How can a small protein hold on to an exposed stretch of β-strand, where backbone groups need hydrogen-bond partners and greasy side chains alternate with polar ones? That is the problem posed by this site on TilS, the tRNA lysidine(34) synthetase from Bacillota. No one has measured binding here: every structure and outcome comes from a predictive model.

The target, possibly a single domain of the enzyme: MQVFPIKVGQTQIINHRKFSLLEDERSFTLTVENTPHEITLRTRRSGDKLLLSNGQHQKLSKRFINEKIPEYERDNYLILLFDNQIVWVEKIYNMSDYLKKGSKHYKIKLD

The starting 68-residue minibinder: DEVEASEFELPIPRYRDSNGDEVLIIGLSVPKFGINVYRVVPAGTDLREVIREMMREAREAVREILAQ

The binder's third strand pairs with the target backbone at Thr11, Ile13 and Asn15. Its second strand reaches target Gln2, and its helix meets target Ile13 and Lys18. Each trial edits the incumbent, the best binder so far, and is compared with it.

Trial 1. What follows from changing isoleucine 35 to valine, tyrosine 38 to leucine and arginine 39 to phenylalanine in the third strand, with arginine 48 to aspartate in the helix?

Result: The variant ranks lower, and the model cannot place it reliably. In the incumbent, Tyr38 lies against target Phe4, Pro5 and Ile14 and hydrogen-bonds to the Pro5 backbone, which a leucine side chain cannot do. Arg39 also hydrogen-bonds to target His16, whereas positions 35 and 48 touch little. Losing those bonds may matter, but no edit is isolated.

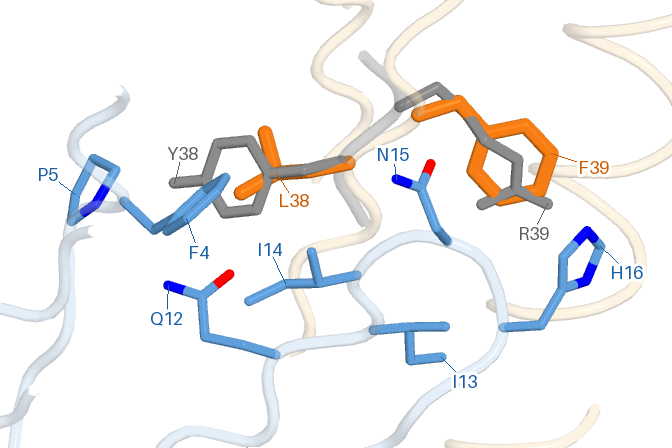
Tyrosine 38 to leucine and arginine 39 to phenylalanine near target Phe4, Pro5 and His16, with old side chains gray, new ones orange and target residues blue. Each close-up shows one of several predicted models, with close polar atoms joined by dashes; the text counts only contacts that most of the models share.

Trial 2. How does the third strand take asparagine 36 to valine and arginine 39 to leucine?

Result: The ranking is essentially unchanged, and the incumbent stays. Val36 gives up hydrogen bonds to target Gln10 and Gln12 but rests against Gln10 and keeps the backbone pairing. Leu39 trades its bond to target His16 for packing against Asn15 and His16, and binder Glu57 also meets His16. Nonpolar contact seems to make up for the lost polar bonds.

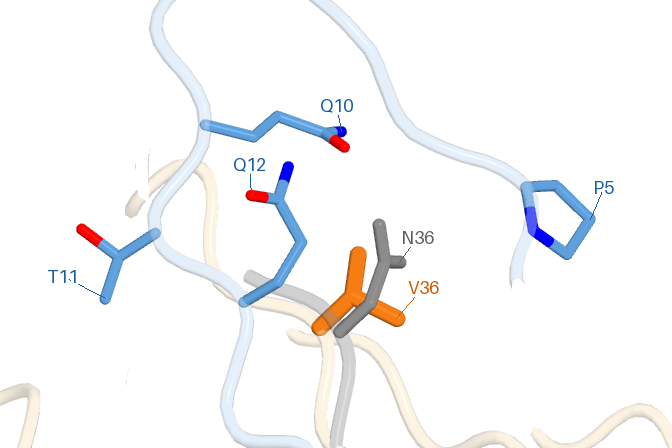
Asparagine 36 to valine beside target Gln10, Thr11 and Gln12.

Trial 3. What about asparagine 36 to leucine with tyrosine 38 to methionine?

Result: The calculation disfavors the pair and finds no dependable binding arrangement. Neither side chain can reproduce the old hydrogen bonds, to the target glutamines or the Pro5 backbone. Both also lack the β-branching that makes valine well suited to a strand, though either edit could be responsible.

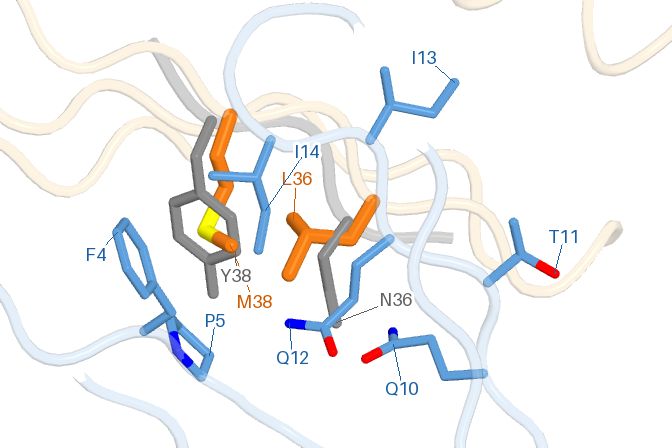
Asparagine 36 to leucine and tyrosine 38 to methionine near target Phe4, Pro5, Gln10 and Gln12.

Trial 4. Suppose valine 37 to alanine accompanies tyrosine 38 to methionine?

Result: A large predicted loss follows, with no trustworthy pose. Val37 had rested on target Ile13, and Tyr38 on the patch around Phe4. Met38 is common to this loss and the previous one, which makes it a suspect without settling the effect of Ala37.

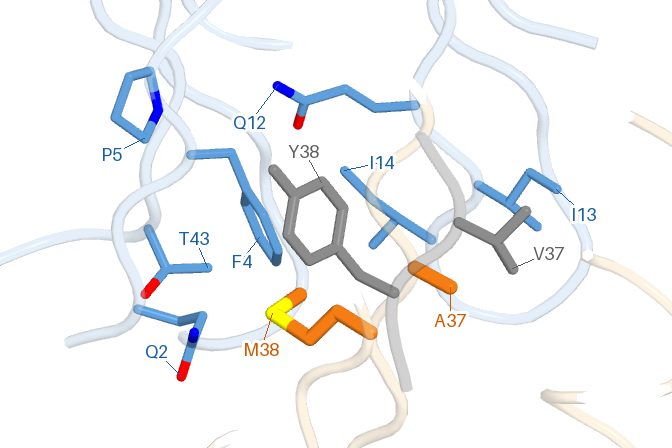
Valine 37 to alanine and tyrosine 38 to methionine near target Phe4, Pro5 and Ile13.

Trial 5. What comes of asparagine 36 to arginine, tyrosine 38 to tryptophan, arginine 39 to glutamine and, in the helix, glutamate 57 to alanine?

Result: This design is less likely to bind, by the model, and its placement is uncertain. Larger side chains at 36 and 38 may crowd the paired strands, while Ala57 removes most of a side chain that lay against target Ile13.

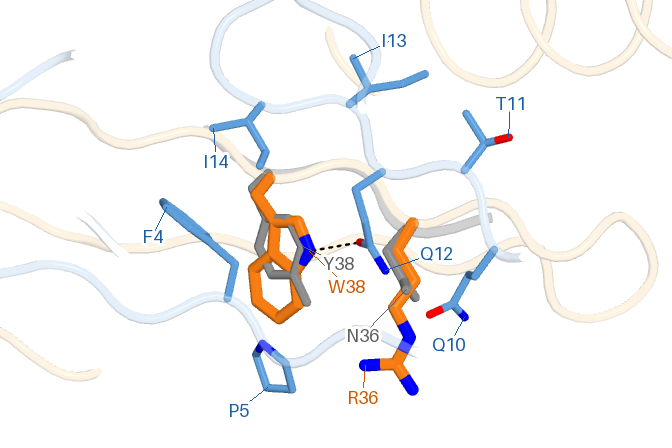
Asparagine 36 to arginine and tyrosine 38 to tryptophan near target Phe4, Pro5, Gln10 and Gln12.

Trial 6. How does the binder fare with valine 37 to isoleucine and valine 40 to proline in the third strand, plus alanine 61 to isoleucine and glutamate 64 to leucine in the helix?

Result: It ranks far lower and has no settled pose. Val40 had touched target Gln2 and Phe4 and bonded through its backbone to Asn15; proline lacks an amide hydrogen and fits strands poorly. Leu64 cannot keep the salt bridge to target Lys18, and both isoleucines add bulk near target Ile13. Any of these could contribute.

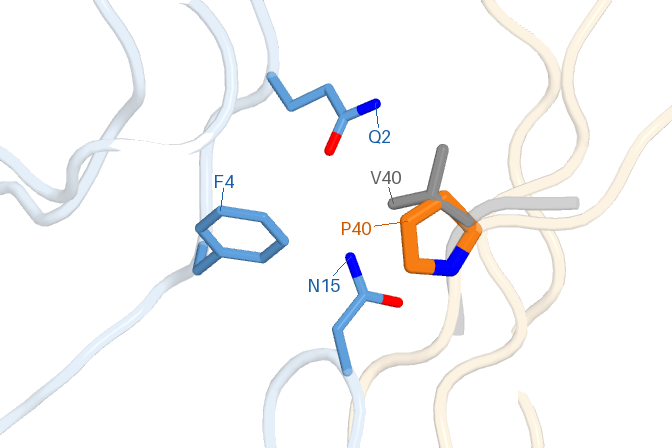
Valine 40 to proline beside target Gln2, Phe4 and Asn15.

Trial 7. What if the second strand takes isoleucine 25 to valine and glycine 27 to phenylalanine, and the third takes tyrosine 38 to threonine and arginine 39 to phenylalanine?

Result: The set is predicted to strengthen binding and becomes the incumbent. Phe27 reaches target Pro5, where glycine made no lasting contact, and binder Asn36 now meets Pro5 too. Thr38 gives up target Pro5 and Ile14 but keeps Phe4 and the backbone pairing, while Phe39 lies against target Asn15 and His16. Val25 only grazes target Gln2, and binder Val40 loses Phe4. Plausibly the new ring at 27 takes over part of the tyrosine's job, leaving 38 to a compact strand-former.

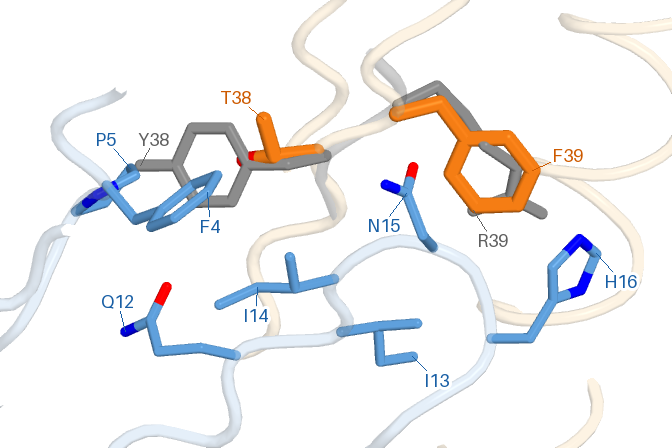
Tyrosine 38 to threonine and arginine 39 to phenylalanine near target Phe4, Pro5, Asn15 and His16.

Trial 8. What is the effect of serine 18 to arginine in a loop, with isoleucine 26 to valine and isoleucine 35 to valine in the strands?

Result: The calculation favors these edits, and all are carried forward. Ser18's hydrogen bond to target Asp75 becomes a salt bridge from Arg18, although the new charge sits close to target Arg44. Val26 stays clear of the target, and Val35 still just brushes Thr11 and Ile13. The salt bridge is the likeliest source of the gain.

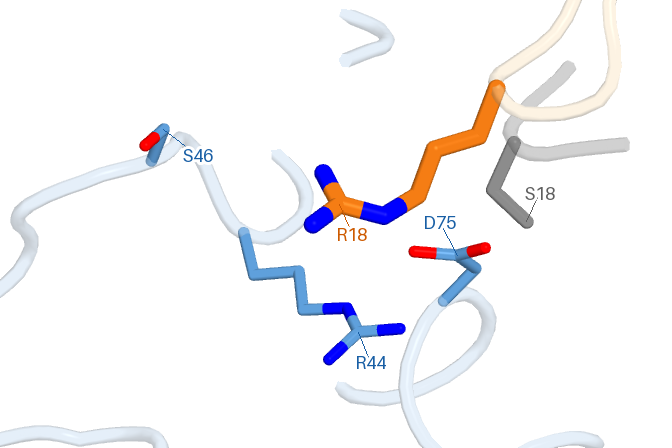
Serine 18 to arginine near target Arg44 and Asp75.

Trial 9. Where do arginine 18 to lysine and valine 37 to tyrosine lead?

Result: Predicted binding weakens sharply, and no reliable complex emerges. Lysine keeps the charge that paired with target Asp75, though with less reach. The more drastic edit is at 37, where a ring may not fit the space valine occupied against target Ile13.

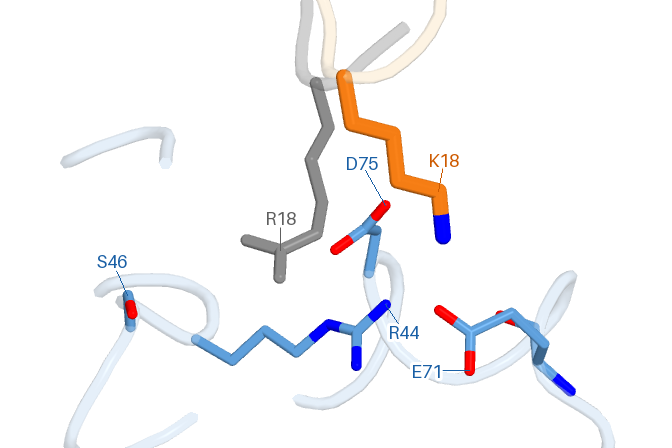
Arginine 18 to lysine, overlaid on the earlier pose, near target Arg44 and Asp75.

Trial 10. How do phenylalanine 27 to methionine, threonine 38 to alanine and phenylalanine 39 to tyrosine compare?

Result: They are strongly disfavored, leaving the binder's position in doubt. Met27 removes the ring on target Pro5, Ala38 offers less to target Phe4, and Tyr39 adds a hydroxyl near target Asn15 and His16. Thinning the neighboring contacts at 27 and 38 together may be too much.

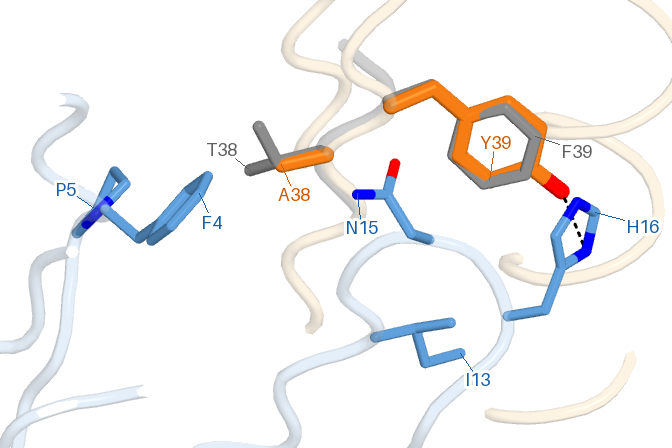
Threonine 38 to alanine and phenylalanine 39 to tyrosine near target Phe4, Asn15 and His16.

Trial 11. What happens with asparagine 36 to lysine, valine 37 to tryptophan, valine 40 to serine and, in the helix, alanine 58 to methionine?

Result: The model rates binding far less likely and cannot settle on a pose. Lys36 replaces a short amide bonded to target Gln10 and Gln12, and Ser40 offers less surface to target Gln2. Trp37 and Met58 both add bulk by target Ile13, so crowding is again a plausible cause.

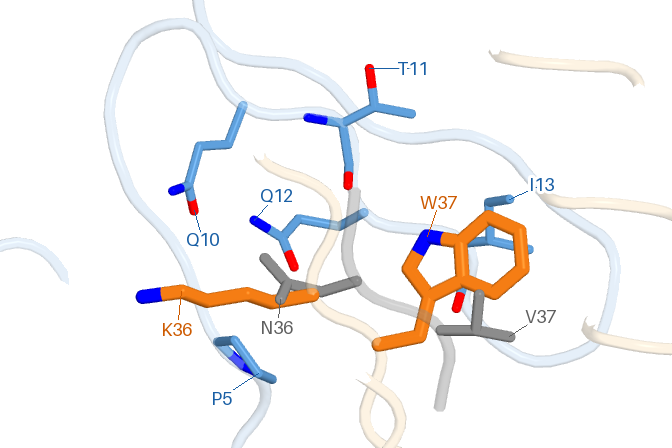
Asparagine 36 to lysine and valine 37 to tryptophan, overlaid on the earlier pose, near target Gln10, Gln12 and Ile13.

Trial 12. What do valine 35 to glutamate and phenylalanine 39 to asparagine do?

Result: The predicted loss is large, with no credible placement. Glu35 brings a charge to a position that skirted target Thr11 and Ile13, and Asn39 removes the broad face that covered target Asn15 and His16. Both residues also suit strands less well than those they replace.

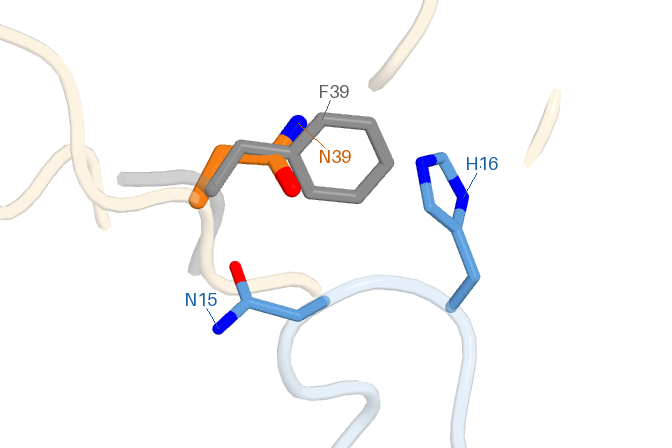
Phenylalanine 39 to asparagine beside target Asn15 and His16.

Trial 13. What of glutamate 4 to alanine, in a loop, with valine 37 to alanine?

Result: This pair ranks higher and joins the incumbent. Position 4 has no lasting target contact either way, Ala37 still meets target Ile13, and binder Glu53 loses its contact with target His16. The contacts do not explain the gain. Ala37 is evidently acceptable in this setting, which adds to the suspicion of Met38 in trial 4.

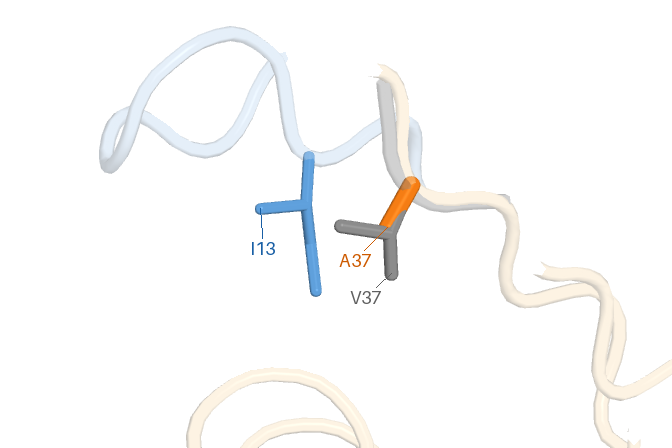
Valine 37 to alanine beside target Ile13.

Trial 14. How does the design respond to valine 25 to tyrosine and valine 35 to tyrosine?

Result: It falls far down the ranking, and its pose is unresolved. Val25 had rested against target Gln2, and Val35 lay at the fringe of target Thr11 and Ile13. The rings may be too large for these positions or may disturb the binder's own sheet.

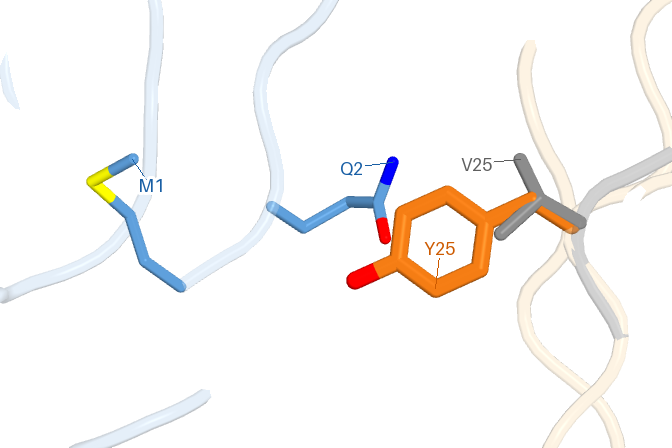
Valine 25 to tyrosine, overlaid on the earlier pose, near target Met1 and Gln2.

Trial 15. What results from valine 23 to isoleucine in the second strand and glutamate 49 to alanine in the helix?

Result: There is a predicted gain, and both edits are kept. The longer Ile23 just reaches target Gln2, and binder Glu53 regains target His16. Position 49 stays off the interface, though alanine generally stabilizes helices. These small shifts explain the gain only tentatively.

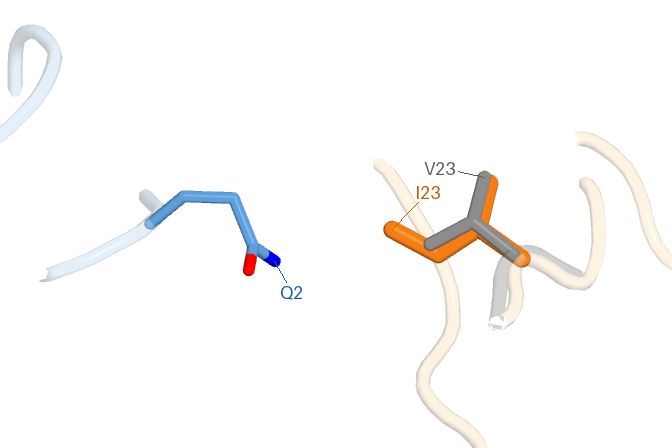
Valine 23 to isoleucine near target Gln2.

Trial 16. What about the loop edits proline 11 to serine and phenylalanine 33 to tyrosine?

Result: The calculation disfavors them, so the incumbent stands. Neither position holds a contact with the target before or after, and binder Asn36 even gains one with target Pro5. The interface offers no explanation; a looser loop without proline is one possibility.

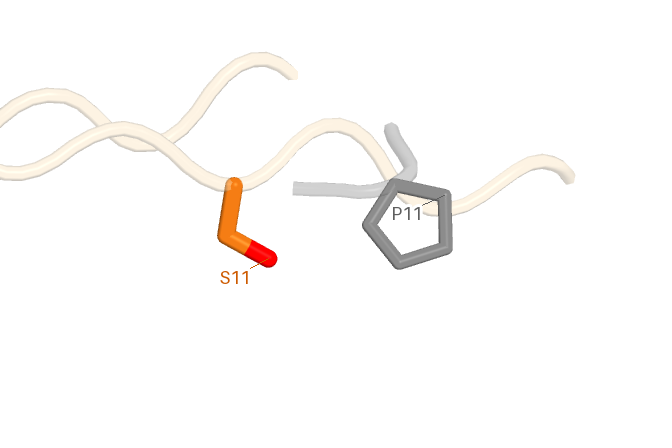
Proline 11 to serine, with the old binder overlaid on the new pose and no target residue near enough to draw.

The best design combines the edits of trials 7, 8, 13 and 15. It ranks far above the start, and its interface is predicted with confidence.

Its sequence: DEVAASEFELPIPRYRDRNGDEILVVFLSVPKFGVNATFVVPAGTDLRAVIREMMREAREAVREILAQ

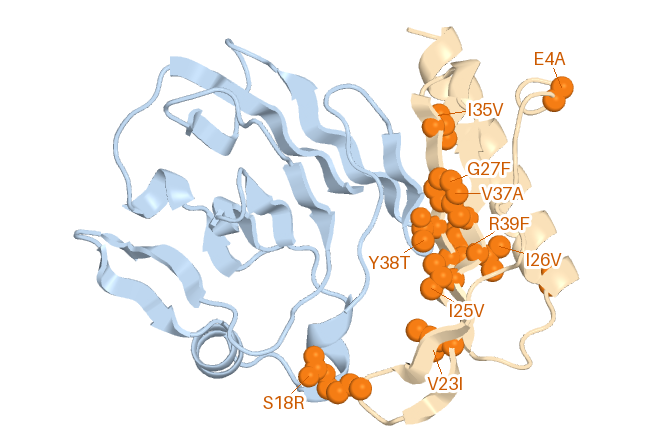
The final complex, with the target pale blue, the binder pale orange and side chains that differ from the start shown as orange spheres.

What does this target want? The predictions favor an intact binder strand from Gly34 to Val40, paired with the target backbone at Thr11, Ile13 and Asn15. Along it, they favor a small nonpolar residue at 35, asparagine or perhaps valine at 36 by the target glutamines, and alanine or valine at 37 against target Ile13. Threonine at 38 with phenylalanine at 27 covers target Phe4 and Pro5, and a hydrophobic side chain at 39 covers Asn15 and His16. Around this core, the best design has Arg18 pairing with target Asp75, Glu64 pairing with target Lys18, and Glu53 and Glu57 against target His16.

The predictions disfavor designs with large rings at 25, 35 or 37, long charged side chains at 36, a charge at 35 or proline at 40. The same goes for those with leucine, methionine, tryptophan or alanine at 38, or glutamine, asparagine or tyrosine at 39. Because every trial combines edits, these preferences are inferred from groups rather than established residue by residue.